The starting design was a 63-residue minibinder that laid its first helix and the loop before it against the target, a phosphoesterase from an Armatimonadota bacterium, or possibly one domain of it.

The target sequence: MKIGIMADSHDNLPKIRAAMELFAREGVGLILHAGDFVAPFAVRAMHGAPCRVLAVFGNNDGERVGLAKAFEAIGEVHPRIATAEVDGKRIGMVHQDELVAPIAAGNAFDLLVYGHTHRLDIRREGQTLIINPGEVGGWLTAKCTLVTLDTEQMEPKVWEV

The starting binder: RKIPIPKPYLPELDDIELDEYARSIAARVSRDSGRPVTLTRDEMRRLLDDARRNGRNYIEVPQ

The predicted pose of the binder on its target:
Amino acid sequence: MKIGIMADSHDNLPKIRAAMELFAREGVGLILHAGDFVAPFAVRAMHGAPCRVLAVFGNNDGERVGLAKAFEAIGEVHPRIATAEVDGKRIGMVHQDELVAPIAAGNAFDLLVYGHTHRLDIRREGQTLIINPGEVGGWLTAKCTLVTLDTEQMEPKVWEV
Amino acid sequence: RKIPIPKPYLPELDDIELDEYARSIAARVSRDSGRPVTLTRDEMRRLLDDARRNGRNYIEVPQ
């Protein structure tokens, strides 16, 4: 299966829509969003998603009732951690970078996704592939990025949108 | 406080979206400042309009 990975979209509606189109074109079967949407209308911009969206809240997601309601049509959003299993691969996702090291040390996941820093980070720690997809919003880096991952080979690909 | 905004991509919010954005930004600023901050739709509209007129990619939210 191919997984779409994005974070820190920060209400950039044109880039959110471009991400959905790219994931559809690439045949993505699950989308992971590591938080910082920020307003409920940004989640509604993801209603063009080709598949279910699994998400966590980020620290800028203050209107959580409205966000959770907007997610009902396309998937689910979790307060602190989201988990999934795809093709026998255990997936964990958090927003905050400070949680990554202790979770990776536990060896509970084959893939650990995070956001918050807005910086691309793709590395392995033990058996865990760690991915920060960068920011879809582009406000800090001027680069709007996201990642696709083929779960069979666990090989990520970075896209600029 | 300077809050980044997408330039030029936020000028087309309808009234409902503008209310949602105002509440989202107010919640963020309240959390960061440690005290309640509110923003009305009209205040948010003025902040966004001012940023657009001046070519800025941020708004300044009073505390």

The binder's Leu13, Glu17, Glu20 and Tyr21 gathered around the target's Phe41, while the helix ran on toward the target loop spanning Asn59 to Gly62. All structures and binding outcomes here were computed, not measured.

The first design changed Glu20 to Asn. The glutamate had touched the target's Pro40, hydrogen-bonded to the Phe41 backbone and formed a salt bridge with Arg44. If this mutation were made, binding would probably be compromised. No reliable pose emerged, perhaps because a shorter, neutral amide could not replace the charge pairing.

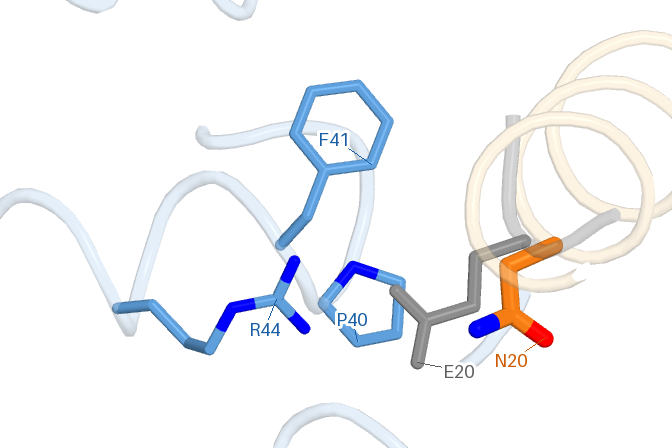
Glu20 to Asn beside target Pro40, Phe41 and Arg44, with the old side chain gray, the new one orange and target residues blue. Each close-up shows one of several predicted models, with close polar atoms joined by dashes; the text follows the consensus of the predictions, so the two can differ.

Next came Tyr21 to Gln, replacing a ring that lay against the target's Phe41. When you put this into the binder, predicted affinity fell. The binder's placement became uncertain, which suggested that a flexible polar chain was a poor substitute for a broad aromatic surface.

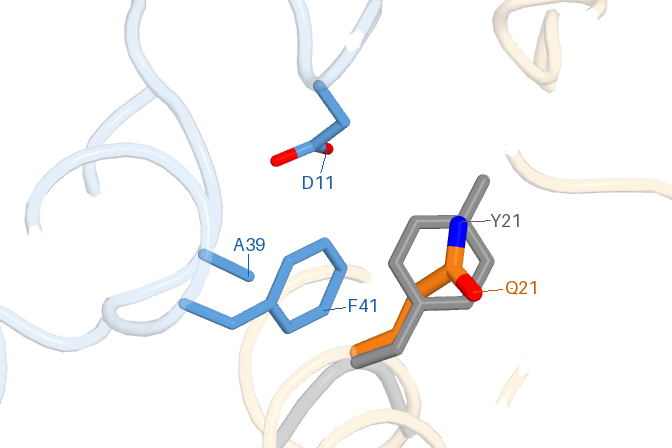
Tyr21 to Gln, laid onto the earlier pose, with target Asp11, Ala39 and Phe41.

Arg28 to Tyr replaced a side chain that touched and hydrogen-bonded to the target's Asn60. In the running best, this seemed inconsequential for predicted binding. The tyrosine rested against Asn59 and Asn60 without that bond, so the bond was probably worth little.

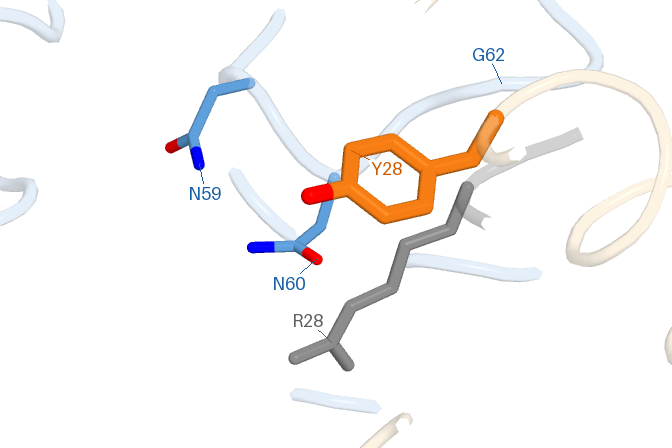
Arg28 to Tyr with target Asn59, Asn60 and Gly62.

In the binder's loop, Tyr9 to Phe altered a contact with the target's Pro14. With this mutation, binding would probably be untouched. The ring now met Asp11 instead, and the hydroxyl appeared dispensable.

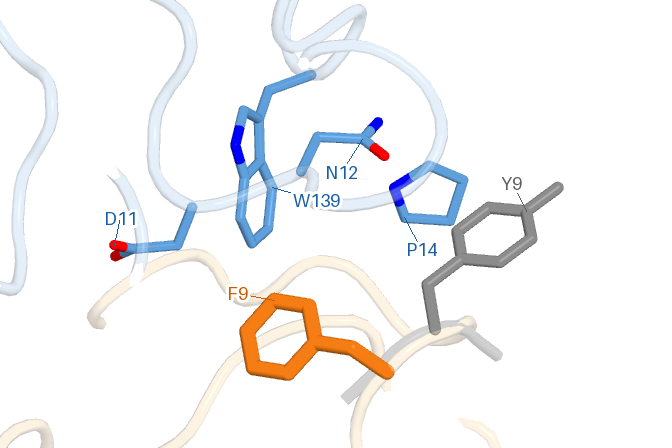
Tyr9 to Phe with target Asp11, Asn12, Pro14 and Trp139.

The fifth design paired Ile5 to Val with Glu17 to Tyr. The isoleucine had grazed the target's Trp139, and the glutamate had leaned on Phe41. When you put both in, predicted affinity held. Val5 made no lasting contact, while Tyr17 still met Phe41, hinting that this contact did not require an acid.

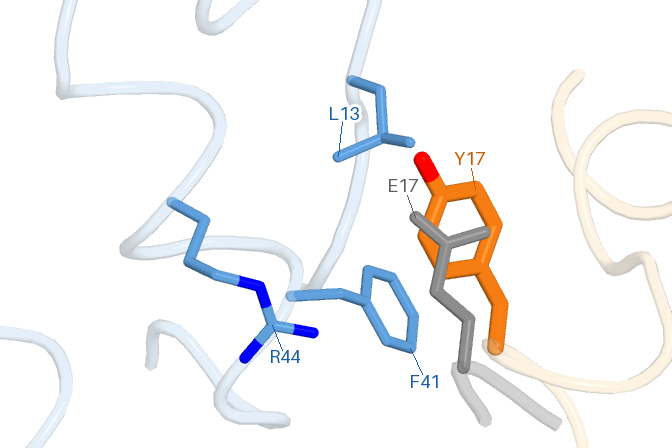
Glu17 to Tyr with target Leu13, Phe41 and Arg44.

Glu20 to Lys reversed the charge of the residue that paired with the target's Arg44 and met Pro40 and Phe41. This seemed unfavorable to predicted binding. The complex could not be placed with confidence. Lysine would bring positive charge toward Arg44 and, unlike glutamate, could not accept a backbone hydrogen bond through its side chain.

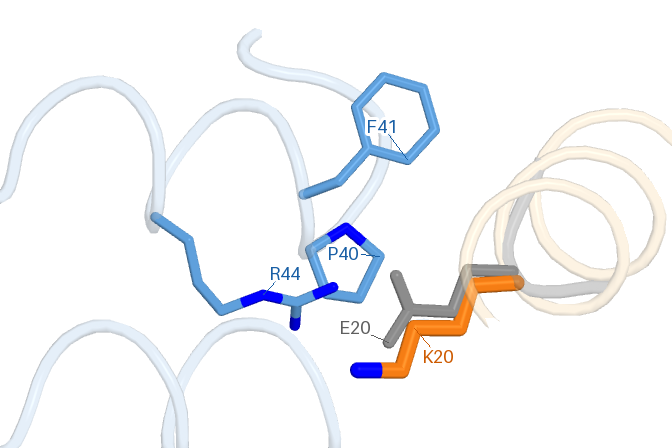
Glu20 to Lys, laid onto the earlier pose, with target Pro40, Phe41 and Arg44.

Glu17 to Asp and Glu20 to Arg then came together, both at residues touching the target's Phe41, the latter also paired with Arg44. If both were made, binding would probably suffer. No dependable pose was found. Losing the acid at position 20 could explain this, although the effect of Asp17 was not separable.

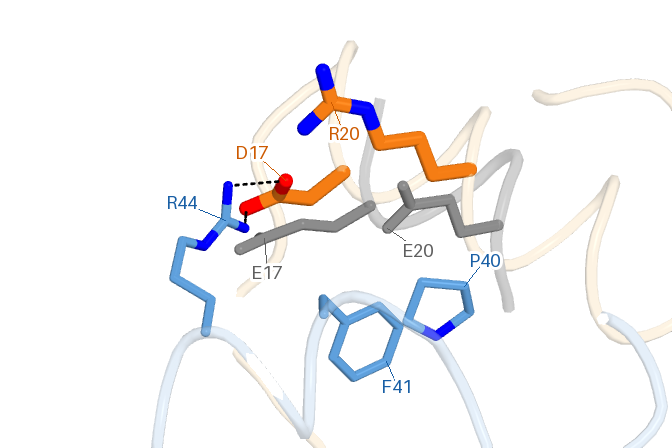
Glu20 to Arg and Glu17 to Asp with target Pro40, Phe41 and Arg44.

The eighth design, Arg28 to Ser, shortened the residue that hydrogen-bonded to the target's Asn60. When you put this in, predicted affinity rose sharply, and the design became the running best. Ser28 still touched Asn60. The binder's Arg1 now hydrogen-bonded to that asparagine, and its Pro4 and Pro6 met the target's His10 and Asn12, respectively, though its Arg31 lost a bond to the Asn59 backbone. Since bulky tyrosine had done no better than arginine, serine's small size probably made room for the binder's N-terminal loop to settle.

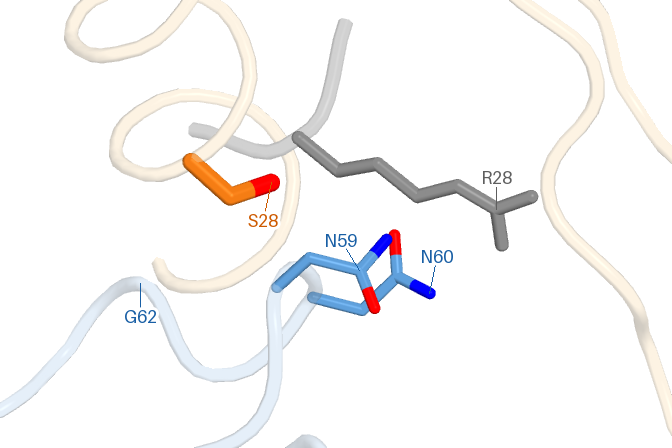
Arg28 to Ser with target Asn59, Asn60 and Gly62.

With Ser28 carried forward, Glu17 to Val was combined with Tyr21 to Thr. Glu17 had touched the target's Phe41, and Tyr21 now covered Asp11, Val38 and Ala39. The pair seemed strongly unfavorable to predicted binding. No credible pose remained. Both replacements were short, beta-branched residues that suit helices poorly, and the ring was gone, but neither mutation could be blamed alone.

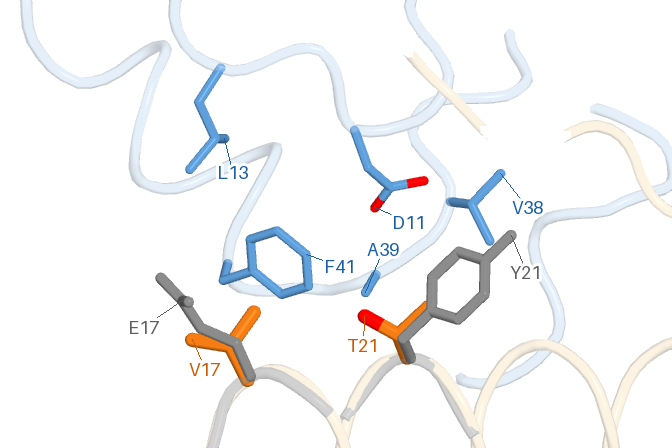
Tyr21 to Thr and Glu17 to Val, laid onto the earlier pose, with target Asp11, Leu13, Val38, Ala39 and Phe41.

Ile3 to Gln came with Ala27 to Tyr. The isoleucine had brushed the target's Asn60, and the alanine had sat against Gly62. If both were made, binding would probably be severely compromised. The pose was unresolved, and this design alone could not distinguish a more polar loop from a bulkier helix as the cause.

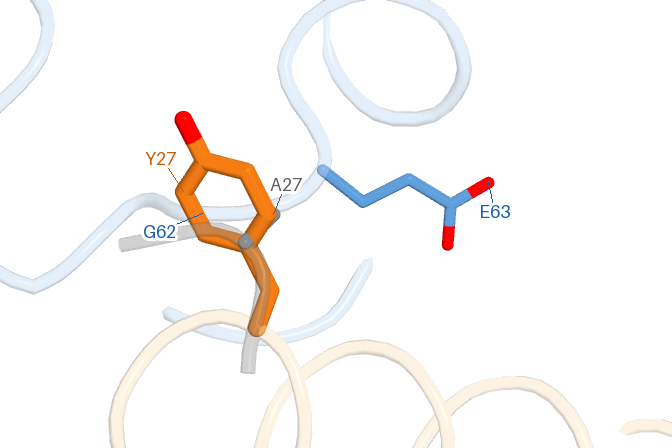
Ala27 to Tyr with target Gly62 and Glu63.

Then Ala27 to Tyr was made by itself, at the same contact with the target's Gly62. When you put in just this mutation, predicted affinity held, and the running best stayed. The ring lay along Gly62 and Glu63, so it evidently had room. That implicated Gln3 in the preceding loss, perhaps because isoleucine helped organize the binder's loop.

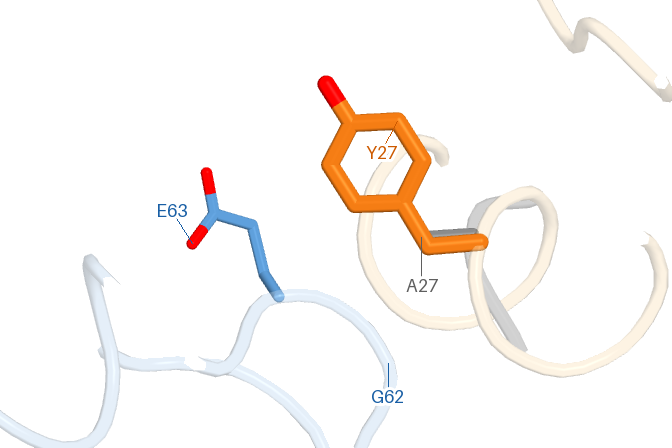
Ala27 to Tyr, made alone, with target Gly62 and Glu63.

The twelfth design joined Lys7 to Leu with Ala27 to Tyr. The lysine had no persistent target contact, and the alanine touched the target's Gly62. Together they seemed strongly favorable to predicted binding, and both entered the running best. Tyr27 again met Gly62 and Glu63, while Leu7 stayed off the target. The binder's Pro6 gained contact with the target's Asp11, its Tyr21 hydrogen-bonded to that aspartate, and its Pro11 reached the target's Leu13, while its Ile25 left Val38. Because Tyr27 alone had changed little, Leu7 appeared to make the difference, at least alongside it, possibly by shaping the loop.

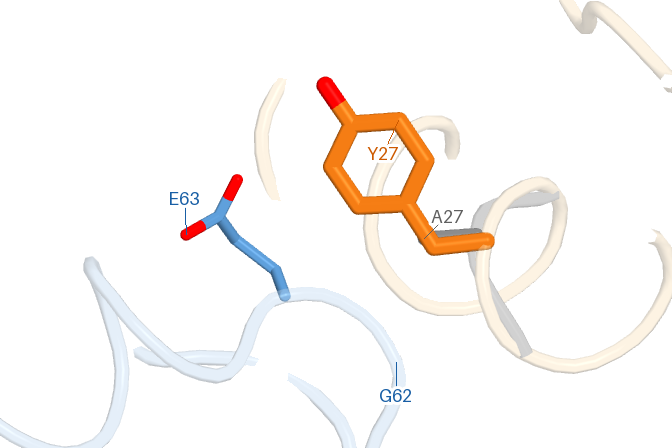
Ala27 to Tyr, from the design also carrying Lys7 to Leu, with target Gly62 and Glu63.

The binder's Leu13 to Asn replaced a hydrophobic contact with the target's Phe41. If this were made, binding would probably be much weaker. Asn13 had no stable hold on the target. The binder's Pro6 traded the target's Asn12 for Trp139 and its Ile25 regained Val38, but its Tyr9 and Pro11 lost the target's Lys15 and Leu13. The leucine had probably anchored the loop by covering the phenyl ring.

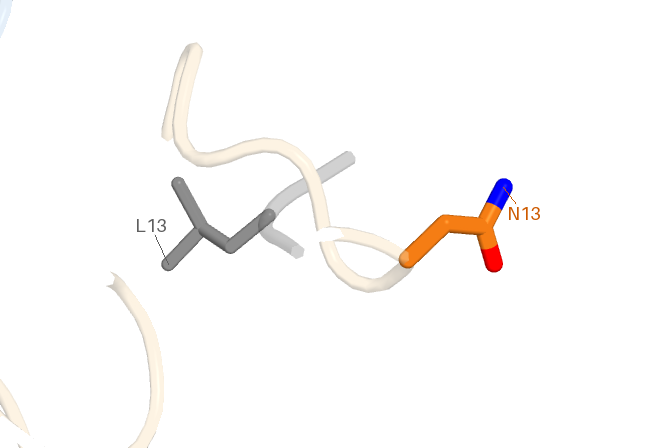
The binder's Leu13 to Asn, with the old binder laid onto the new pose and no target residue near enough to draw.

Glu17 to Arg was paired with Arg31 to Met. Glu17 had touched the target's Phe41, while Arg31, close to the like-charged Arg64, was again bonded to the Asn59 backbone. When you put both in, predicted affinity fell steeply. No trustworthy pose appeared. Methionine could not keep that bond, and Arg17 may have been repelled by the target's Arg44, so either could have contributed.

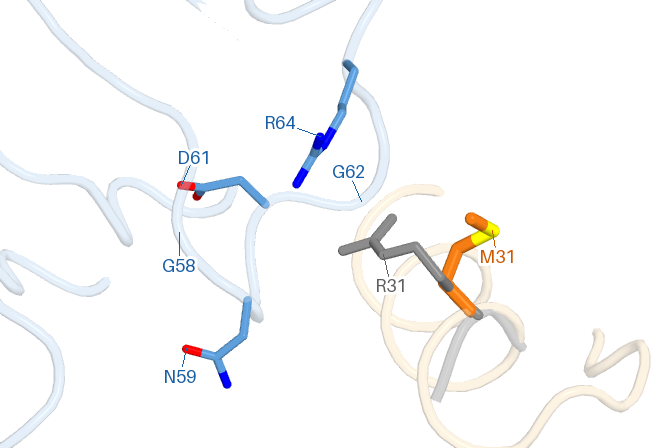
Arg31 to Met, laid onto the earlier pose, with target Gly58, Asn59, Asp61, Gly62 and Arg64.

Pro6 to Tyr came with Ser28 to Arg. The proline had rested on the target's Asp11 and Asn12, and the serine on Asn60. This combination seemed highly unfavorable to predicted binding. The pose shifted, with Tyr6 only skimming Trp139 and Arg28 skimming Asn60 and Trp139. The binder's Arg1 lost Asn60 to Arg31, and its Pro4 left His10 and Trp139 as its Pro8 reached that tryptophan. Restored bulk at position 28 may have displaced the loop, though the proline's loss could also have mattered.

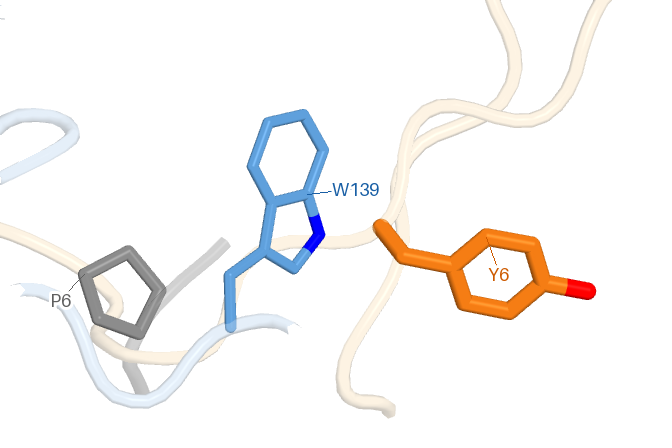
Pro6 to Tyr with target Trp139, the old binder laid onto the new pose.

Pro4 to Glu was also tried with Ser28 to Arg. Pro4 had nestled against the target's His10 and Trp139, and Ser28 against Asn60. If both were made, binding would probably be badly compromised. The binder moved, leaving Glu4 without a consistent contact. Arg28 touched Asn60, but the binder's Arg1 again yielded its hydrogen bond there to Arg31. That recurrence suggested crowding by Arg28, without clearing the swap of a rigid ring for an acid.

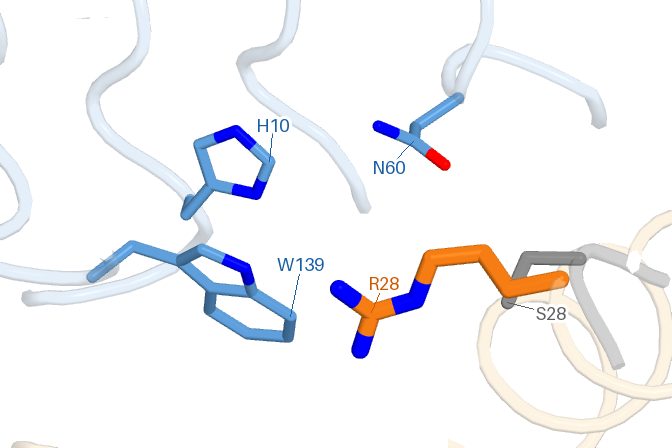
Ser28 to Arg with target His10, Asn60 and Trp139, the old binder laid onto the new pose.

Ile3 to Thr was combined with Glu20 to Trp. Ile3 had lightly touched the target's Asn60, while Glu20 engaged Pro40, Phe41 and Arg44. When you put both in, predicted affinity dropped greatly. The binder found no convincing placement. Tryptophan could not form the salt bridge, in keeping with the other losses at position 20, but Thr3 may have shared responsibility.

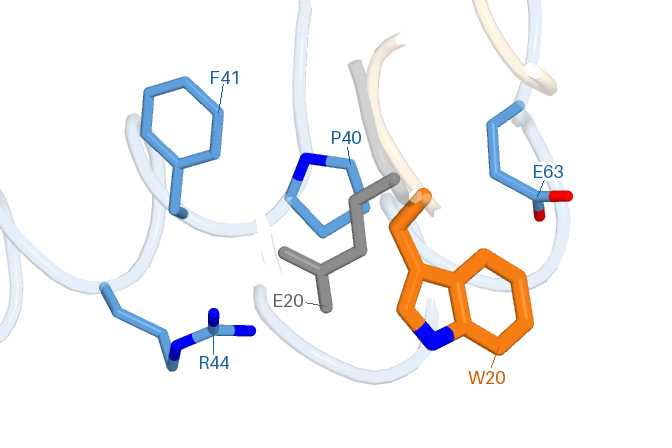
Glu20 to Trp, laid onto the earlier pose, with target Pro40, Phe41, Arg44 and Glu63.

The best overall was the twelfth design, carrying Lys7 to Leu, Ala27 to Tyr and Arg28 to Ser. It had a confidently modelled interface and was predicted to bind far better than the start.

Its sequence: RKIPIPLPYLPELDDIELDEYARSIAYSVSRDSGRPVTLTRDEMRRLLDDARRNGRNYIEVPQ

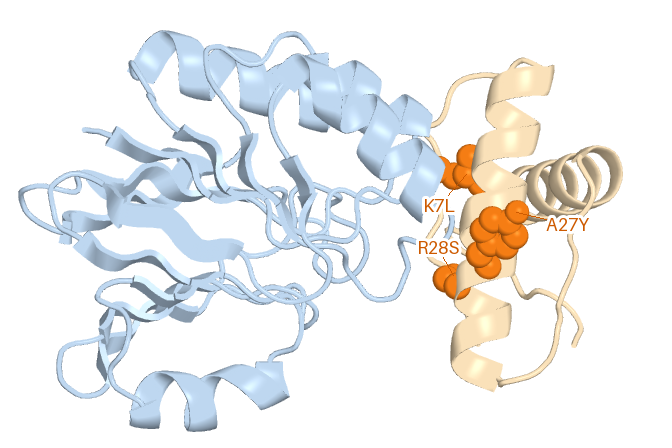
The final complex, with the target pale blue, the binder pale orange and side chains that differ from the start as orange spheres.

Against this target, the predictions favored a binder with an acidic Glu20 facing the target's Arg44, and a hydrophobic Leu13 and aromatic Tyr21 around its Phe41, the tyrosine also bonding to Asp11. They favored a small Ser28 by the target's Asn60, and Leu7 in the loop, where the binder's Pro4 and Pro6 met the target's His10, Trp139, Asp11 and Asn12. The binder's Ser24 and Arg31 bonded to the target's backbone, though neither was tested alone. Binder positions 9, 17 and 27 tolerated aromatic replacements. The predictions argued against losing the acid at 20, making 13 or 21 smaller and polar, restoring bulk at 28 and, less certainly, putting a polar residue at 3 or replacing those prolines.